# Antibody Fv variants against a DUF393 domain-containing protein

Target, a DUF393 domain-containing protein from Pseudomonadota: MITVYYDGICSLCSREIAHYKKIAPPNIIRWVDVNKDTSELSNYGINQIDALKYLHVIDQSGQIKIGADAFELIWSLLPRWKFLSIIIRVPIVKYFAKYAYTFFANKRFSKAQHCQILLKSN

Starting Fv: VH: QVQLVQSGAEVKKPGASVKVSCKASGYTFTVDDIEWVRQAPRQGLEWMGEISPFTGNTRLNQKFKDRVTMTRDTSTSTVYMELSSLRSEDTAVYYCARYDETYYEDYWGQGTLVTVSS VL: DIVMTQTPLSLSVTPGQPASISCRSSQSLLISNGNTYLYWYLHKPGQPPQLLIYENSNLASGVPDRFSGSGSGTDFTLKISRVEAEDVGVYYCMQDFYGQKTFGGGTKVEIK

Predicted structure:
Amino acid sequence: MITVYYDGICSLCSREIAHYKKIAPPNIIRWVDVNKDTSELSNYGINQIDALKYLHVIDQSGQIKIGADAFELIWSLLPRWKFLSIIIRVPIVKYFAKYAYTFFANKRFSKAQHCQILLKSN
Amino acid sequence: QVQLVQSGAEVKKPGASVKVSCKASGYTFTVDDIEWVRQAPRQGLEWMGEISPFTGNTRLNQKFKDRVTMTRDTSTSTVYMELSSLRSEDTAVYYCARYDETYYEDYWGQGTLVTVSS
Amino acid sequence: DIVMTQTPLSLSVTPGQPASISCRSSQSLLISNGNTYLYWYLHKPGQPPQLLIYENSNLASGVPDRFSGSGSGTDFTLKISRVEAEDVGVYYCMQDFYGQKTFGGGTKVEIK
């Protein structure tokens, strides 16, 4: 069982997650929408703002995977998507994937209305 | 098949506590949160809170947070809701429920009547 | 806390006719692409509640397509295109925003 902390309001993020929910084997992934429930995040030292900005996954051993590493783990469990997890494990590929993900995530976060409302309420 | 089976009806006096159990079967107990919802006679539904069987973390309705304790036992696939300092207005049917976040389905226990009377 | 107000309190419908139930929130619910954490439940006599609509407009598994949800901001609507005898019960809207869930007061639907 892995746990995925995701942004359910972000239309791009929620479409991607909805696709994974359809194709994932049952009972191996626990999905937690961090716009609805933040109570578990403190167990891992994760704040809600970071969880909205970057995908966070808790692996089977309780280790935190963020961004590109989180997607690598998810893909390794999905039928037909395993090849993406193999590709991204290559160190050069992972380096660029992490850089690209960080850029995209920061840009998406800065434009998302619900994230900006949360920032202002802090 | 997914089932949530609750403990039987209880009669309590004001000031006492009640602990309602909800045993889950037919799925991996830790995959989704379990919620507690109550309905007093001739009234609507009221959310009391929820617990993650995976982490043990809870979200509680602020109205009840000082009187409600939610726990789980993963070895028996059972969640518990304990309501303390009972009042007559706490007379209600108490439901446990699971919302399947993957397939967008809900599953409810049969309900547990708790009657608080002198 | 967000208060959910339902109208009407009760509704008497001729079989086969449409029905419409309104739900208003005390604060604007966050909407992304027409979606938000608004849910509709049916509580039939002698049964536990059941989910009809999740996230404003999506049918829950096994729910007939004569049910539909829509709305935005503070105003949300559940529609039944053709009411059947099995649709009798009390309908509730519910919001799940920022760690708190609140139900509306309920709308009782009866057959004339």
């Amino acid at each position: 069982m892995i746990t995925v902390y995701y942004d359910g309001i972000c239309s791009l993020c929620s479409r991607e997650i909805a696709h994974y929910k359809k194709i994932a084997p049952p009972n191996i992934i626990r999905w937690v929408d961090v716009n609805k429930d933040t109570s578990e995040l403190s167990n891992y030292g994760i704040n809600q703002i970071d969880a909205l900005k970057y995908l966070h996954v808790i692996d089977q051993s309780g280790q935190i995977k963020i961004g590109a590493d989180a997607f690598e783990l998810i893909w390794s469990l999905l039928p037909r998507w395993k090849f993406l997890s193999i590709i991204i494990r290559v160190p050069i590929v992972k380096y660029f994937a992490k850089y690209a993900y960080t850029f995209f995530a920061n840009k998406r976060f800065s434009k998302a209305q619900h994230c900006q409302i949360l920032l202002k309420s802090n | 098949q997914v089932q949530l089976v609750q403990s039987g009806a209880e009669v309590k006096k004001p000031g006492a506590s009640v602990k309602v159990s909800c045993k889950a079967s037919g799925y991996t107990f830790t995959v989704d949160d379990i919620e507690w919802v109550r309905q007093a006679p001739r009234q609507g539904l009221e959310w009391m809170g929820e617990i993650s069987p995976f982490t043990g973390n809870t979200r509680l309705n602020q109205k009840f947070k000082d009187r409600v304790t939610m726990t789980r036992d993963t070895s028996t696939s059972t969640v518990y809701m304990e309501l303390s300092s009972l009042r007559s207005e706490d007379t209600a049917v108490y439901y446990c429920a699971r919302y399947d976040e993957t397939y967008y389905e809900d599953y409810w226990g049969q309900g547990t009547l708790v009657t608080v009377s002198s | 806390d967000i208060v959910m107000t339902q109208t009407p309190l009760s509704l008497s419908v001729t079989p086969g006719q449409p029905a419409s139930i309104s739900c208003r929130s005390s604060q604007s619910l966050l909407i992304s692409n027409g979606n938000t954490y608004l849910y509709w439940y049916l509580h039939k006599p002698g049964q536990p509640p059941q989910l009809l609509i999740y996230e404003n407009s999506n049918l829950a598994s096994g729910v007939p397509d004569r049910f539909s949800g829509s709305g935005s901001g503070t105003d949300f609507t559940l529609k039944i295109s053709r009411v059947e005898a099995e649709d009798v019960g009390v309908y509730y809207c519910m919001q799940d925003f920022y760690g708190q869930k609140t139900f509306g007061g309920g709308t009782k639907v009866e057959i004339k």

The site centres on a target loop carrying N35, K36 and D37, together with I9 in another loop, R30, W31 and D33 on a strand, and the helical residues K21 and E40. In the starting model, heavy-chain CDR-H2 covers target R30, D37 and E40, CDR-H3 meets target K21 and W31, and the light chain gathers around target I9 and K36. Numbering is sequential along each chain.

However reasonable they look, the structures and binding effects described here are computed, not measured.

## 1. Heavy-chain F54->M + light-chain S32->Y

This pair of mutations is predicted to impair binding severely. In the starting design, heavy-chain F54 lies against target M1 and R30, while light-chain S32 touches target I9 and hydrogen-bonds to its backbone. The variant cannot be placed reliably on the target. Either the loss of the ring or the bulk of tyrosine could be responsible. The starting design remains the baseline.

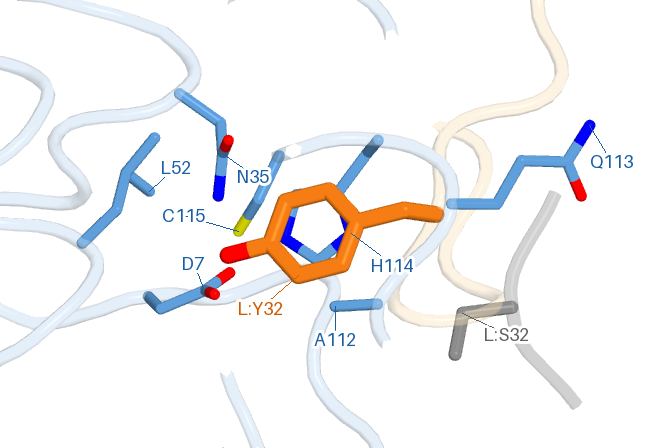
Light-chain S32->Y is overlaid on the baseline pose, with the old side chain gray, the new one orange, and target residues including D7, Q113 and H114 blue. The close-ups each come from a single predicted structure, whose polar contacts are dashed; only those that persist from model to model count as bonds in the text.

## 2. Heavy-chain T102->Q

Glutamine at this CDR-H3 position is predicted to improve binding greatly. Threonine rests against target K21 and W31; glutamine keeps that packing and adds hydrogen bonds to the backbone of target K21, A24 and P25. Its longer side chain probably brings an amide to backbone groups that threonine cannot reach.

Next door, heavy-chain Y103 gains a hydrogen bond to the target A24 backbone and packing against P26, although the light chain gives up some contact with target I9 and H114. This variant becomes the baseline.

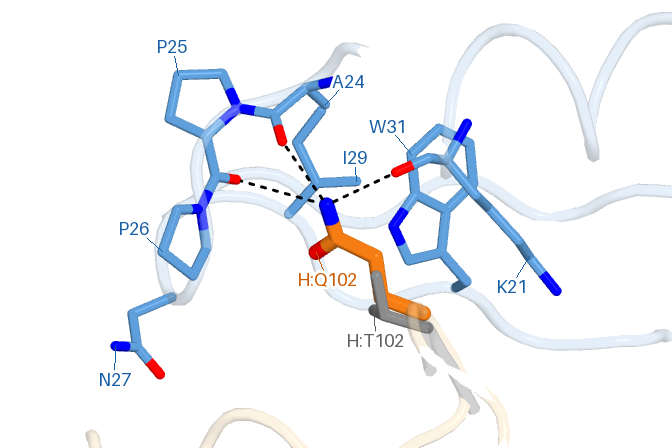
Heavy-chain T102->Q is shown with target K21, A24, P25, P26 and W31.

## 3. Heavy-chain T55->L

The mutation is predicted to impair binding sharply. Heavy-chain T55, in CDR-H2, sits against target E40, and the leucine variant has no dependable pose. A small hydroxyl-bearing residue plausibly suits the neighbouring carboxylate better than a larger hydrocarbon does.

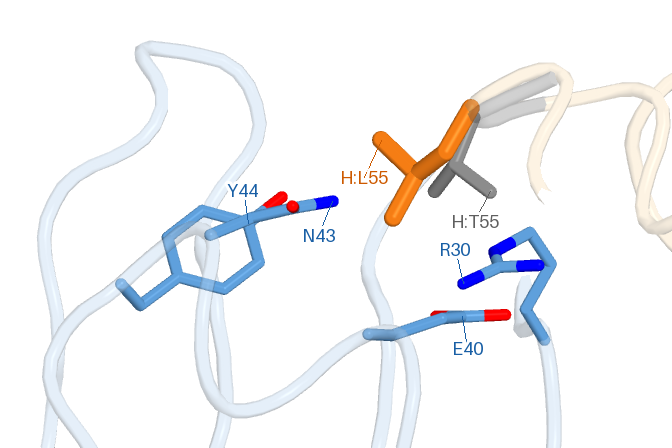
Heavy-chain T55->L is overlaid on the baseline pose near target R30, E40, N43 and Y44.

## 4. Light-chain I31->F

Placing phenylalanine here is predicted to impair binding substantially. In the baseline, this CDR-L1 isoleucine contacts target I9 and H114. The rigid ring may not fit the same space, but the modelled complex is too uncertain to show this.

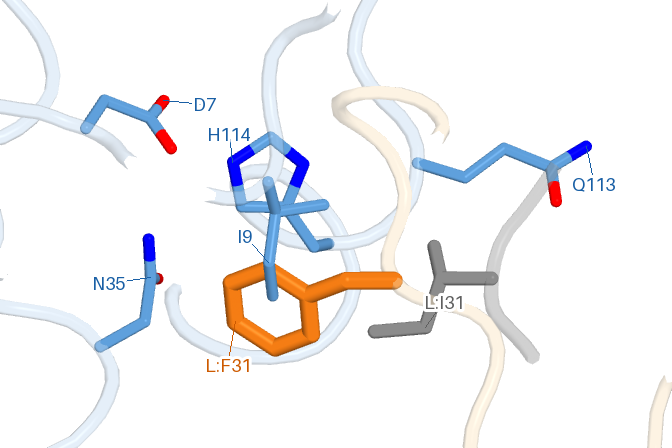
Light-chain I31->F is laid onto the baseline pose beside target I9, Q113 and H114.

## 5. Light-chain I31->T

With threonine at the same position, predicted binding is essentially unchanged. Contact with target I9 survives, while contact with target H114 disappears, as does the hydrogen bond from light-chain N35 to target S14. Set beside the phenylalanine result, this suggests that a compact shape matters more here than hydrophobicity. The baseline keeps isoleucine.

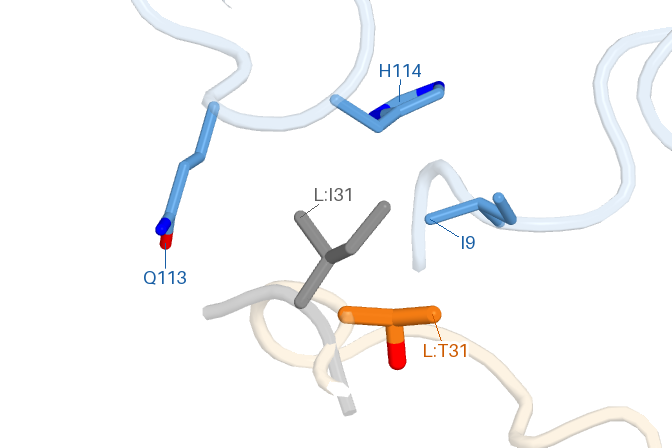
Light-chain I31->T appears with target I9, Q113 and H114.

## 6. Heavy-chain E50->L + light-chain N35->I

Together, these mutations are predicted to impair binding. Heavy-chain E50 lies near the like-charged target D37; leucine removes that charge but makes no lasting contact. Light-chain N35 hydrogen-bonds to target S14 and the backbone of G8 and I9, whereas isoleucine only grazes S14.

Light-chain N33 takes over the bonds to target G8 and I9, but heavy-chain E101 loses its salt bridge to target K36, and heavy-chain Q102 leaves target W31. These losses may outweigh any relief of repulsion, though neither mutation can be singled out. Neither is kept.

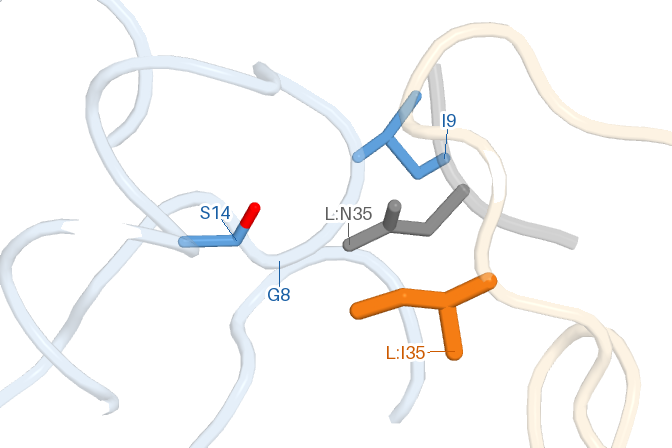
Light-chain N35->I is shown beside target G8, I9 and S14.

## 7. Heavy-chain D33->W + heavy-chain T55->Y

The aromatic pair is predicted to impair binding severely. In the baseline, heavy-chain D33 sits near the acidic target residues D37 and E40, and heavy-chain T55 touches that same E40. No trustworthy pose emerges for the variant. Crowding is a reasonable guess, consistent with leucine at position 55, but the tryptophan's share is unknown.

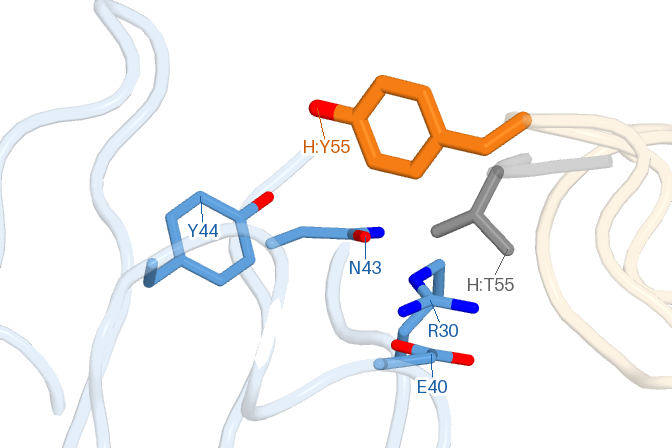
Heavy-chain T55->Y is superimposed on the baseline pose with target R30, E40, N43 and Y44.

## 8. Heavy-chain F54->G

Removing this CDR-H2 side chain is predicted to impair binding greatly. Phenylalanine offers a broad face to target M1 and R30, and with glycine the placement of the Fv becomes uncertain. Aromatic rings pair well with methionine and arginine, so lost packing is a likely cause, perhaps compounded by a looser loop.

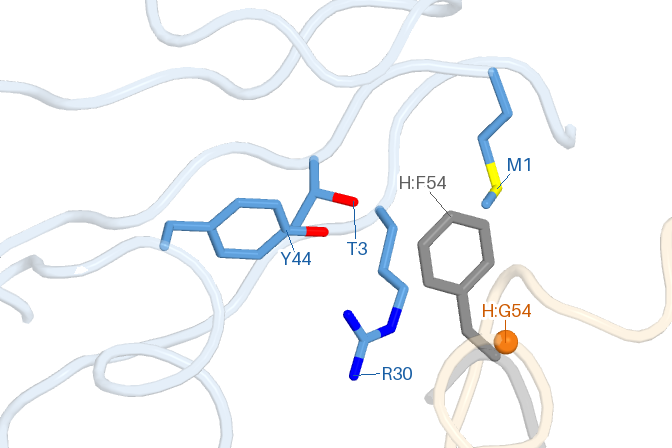
Heavy-chain F54->G appears with target M1, T3, R30 and Y44.

## 9. Light-chain S32->Y + light-chain G99->P

This variant is predicted to impair binding by a wide margin. In the baseline, light-chain S32 hydrogen-bonds to target Q113, and light-chain G99, in CDR-L3, brushes target K36. The new contacts cannot be assigned with confidence. Tyrosine may crowd the interface, or proline may restrict the loop's backbone. Both variants carrying S32->Y fare poorly, but neither isolates it.

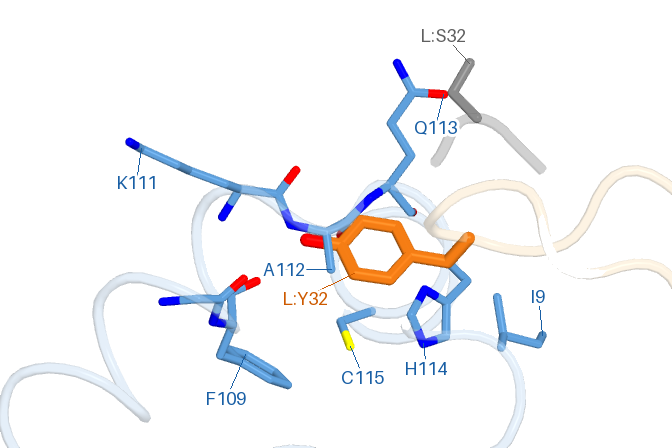
Light-chain S32->Y is overlaid on the baseline pose near target I9, A112, Q113 and H114.

## 10. Light-chain S32->G

Glycine leaves predicted binding about where it is. The serine's hydrogen bond to target Q113 gives way to a glancing contact, which suggests that the bond contributes little. Serine stays in the baseline.

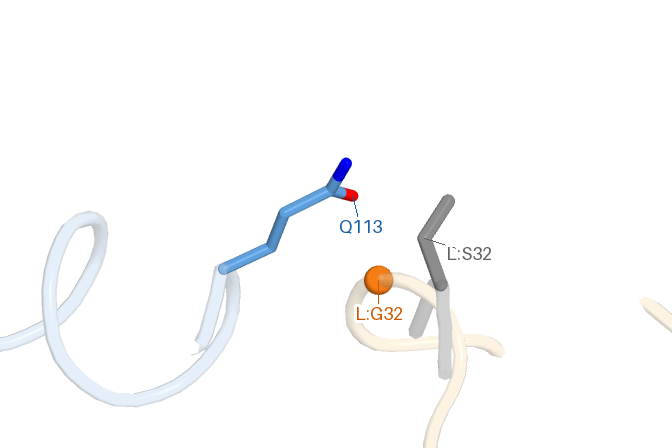
Light-chain S32->G is shown with target Q113.

## 11. Heavy-chain T28->N + heavy-chain T30->L

Changing both CDR-H1 threonines is predicted to impair binding sharply. Heavy-chain T28 rests on target M1 and N27 and bonds to N27 through its own backbone, while heavy-chain T30 only skims target M1 and R30. The variant has no reliable pose, so the contacts do not reveal which change matters.

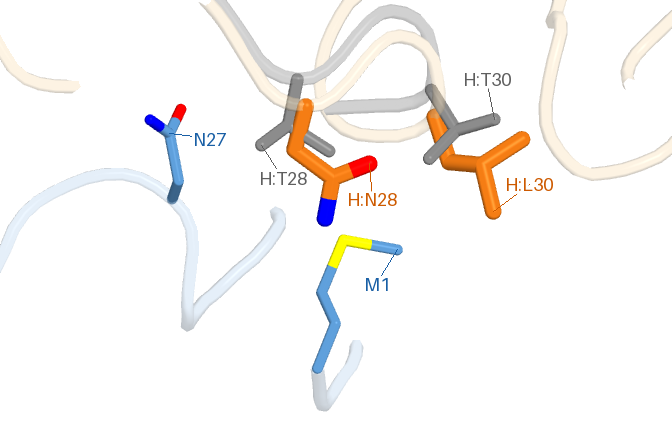
Heavy-chain T28->N + T30->L is shown near target M1 and N27.

## 12. Light-chain N35->G

Little change in binding is predicted for this CDR-L1 mutation. Glycine gives up the asparagine's hydrogen bonds to target G8, I9 and S14, and heavy-chain T28 loses contact with target M1. Those interactions therefore seem dispensable, and the setback in variant 6 more likely reflects the isoleucine itself, heavy-chain E50->L, or their combination. The baseline is unchanged.

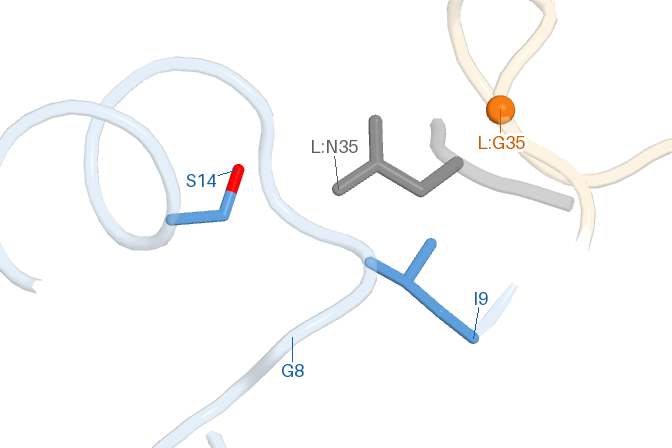
Light-chain N35->G appears beside target G8, I9 and S14.

## 13. Heavy-chain N57->S + light-chain T36->A

These two mutations are predicted to improve binding. Heavy-chain N57, in CDR-H2, touches target S39 and hydrogen-bonds to its backbone. Serine instead fits against target S39 and E40 and bonds to N43, so a shorter polar side chain may suit this helix. Light-chain position 36 makes no persistent target contact as either residue.

Elsewhere, light-chain F97 gains packing against target N35, and light-chain Y98 and G99 form backbone-to-backbone hydrogen bonds with target N35 and K36, respectively. Light-chain N35 loses its bonds to target G8 and S14. The Fv may be settling more closely onto the central loop, though the credit cannot be divided between the mutations. Both enter the baseline.

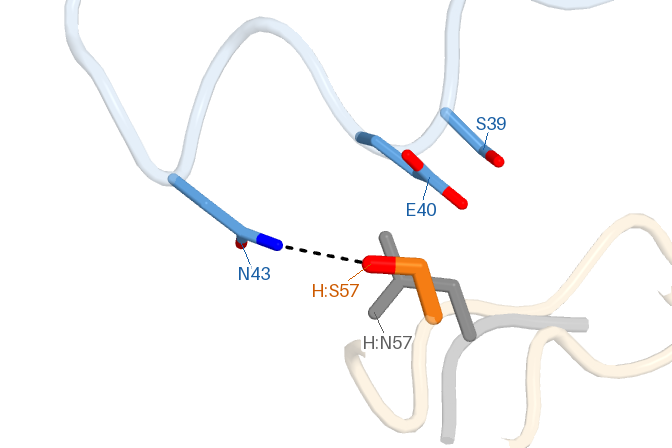
Heavy-chain N57->S is shown with target S39, E40 and N43.

## 14. Heavy-chain R59->Y

Tyrosine here is predicted to impair binding severely. The arginine lies along target D37, forms a salt bridge with it and hydrogen-bonds to the target K36 backbone. The variant's pose is unresolved, but a neutral ring cannot replace the salt bridge. The positive charge may also offset heavy-chain D33 and E50, both close to target D37.

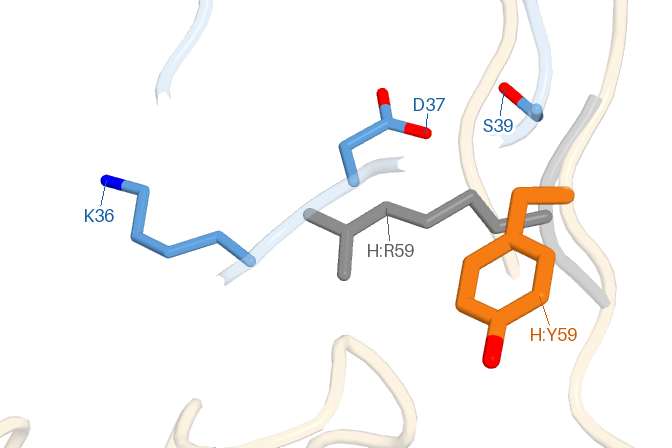
Heavy-chain R59->Y is laid onto the baseline pose beside target K36, D37 and S39.

## 15. Heavy-chain Q102->Y

This mutation is predicted to impair binding greatly. In the current baseline, glutamine bonds to the backbone of target K21 and A24 and lies against K21 and W31. Tyrosine exchanges all of this for contact with target P26. Heavy-chain E101 and Y104 also lose hydrogen bonds to target K21, and a new salt bridge from E101 to that lysine apparently fails to compensate.

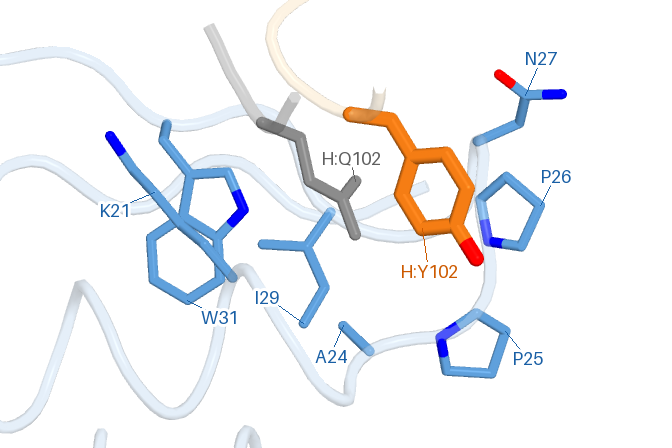
Heavy-chain Q102->Y appears with target K21, A24, P26 and W31.

## 16. Heavy-chain Q102->F

Phenylalanine is likewise predicted to impair binding greatly. Its side chain cannot make glutamine's hydrogen bonds and scarcely reaches target K21 and A24. Heavy-chain E101 switches its salt bridge from target K36 to K21 and loses its backbone bond to K21. Comparing threonine, glutamine and both aromatics suggests that this position needs reach combined with a flexible, polar tip. Glutamine is retained.

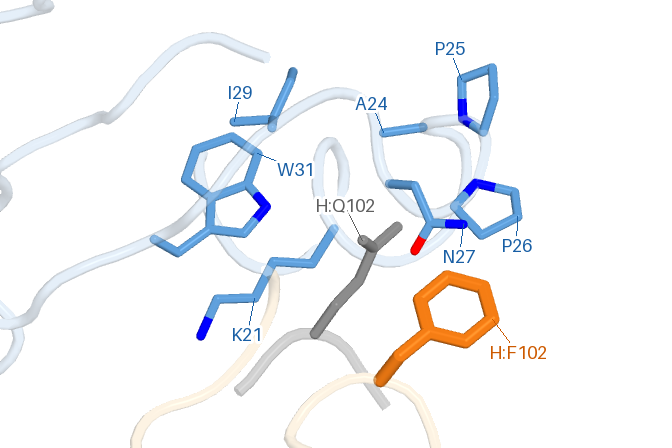
Heavy-chain Q102->F is shown beside target K21, A24, P26 and W31.

## The resulting design

The best design is variant 13, which carries heavy-chain N57->S + heavy-chain T102->Q + light-chain T36->A. It is predicted to bind far better than the starting Fv, and its interface is modelled with confidence.

Final Fv: VH: QVQLVQSGAEVKKPGASVKVSCKASGYTFTVDDIEWVRQAPRQGLEWMGEISPFTGSTRLNQKFKDRVTMTRDTSTSTVYMELSSLRSEDTAVYYCARYDEQYYEDYWGQGTLVTVSS VL: DIVMTQTPLSLSVTPGQPASISCRSSQSLLISNGNAYLYWYLHKPGQPPQLLIYENSNLASGVPDRFSGSGSGTDFTLKISRVEAEDVGVYYCMQDFYGQKTFGGGTKVEIK

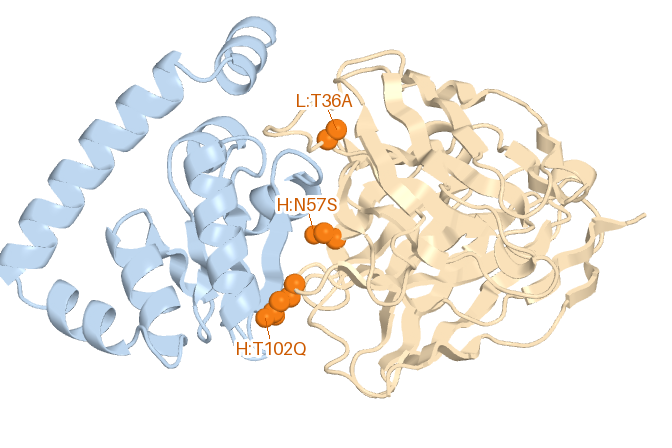
The whole final complex is shown with the target pale blue, the binder pale orange, and the side chains that differ from the start as orange spheres.

## What this target wants from a binder

The predictions most clearly favor glutamine at heavy-chain 102, where it reaches the target backbone at K21 and A24 while packing against W31. In heavy-chain CDR-H2, they favor an aromatic ring at 54 against target M1 and R30, a small polar residue at 55 beside target E40, and arginine at 59 opposite target D37. Serine at heavy-chain 57 is supported only in combination with alanine at light-chain 36.

In the final model, target K36 is held by salt bridges from heavy-chain E101 and light-chain D96 and a hydrogen bond from light-chain Y39, while light-chain Y37 and F97 cover target I9 and N35. These acidic and aromatic residues look worth preserving, although no variant tests them.

Light-chain positions 31, 32 and 35 each accept a smaller residue without a predicted gain. Added bulk is the main thing the predictions disfavor: every variant that introduces an aromatic ring or a leucine, alone or in a pair, is expected to bind less well than its baseline.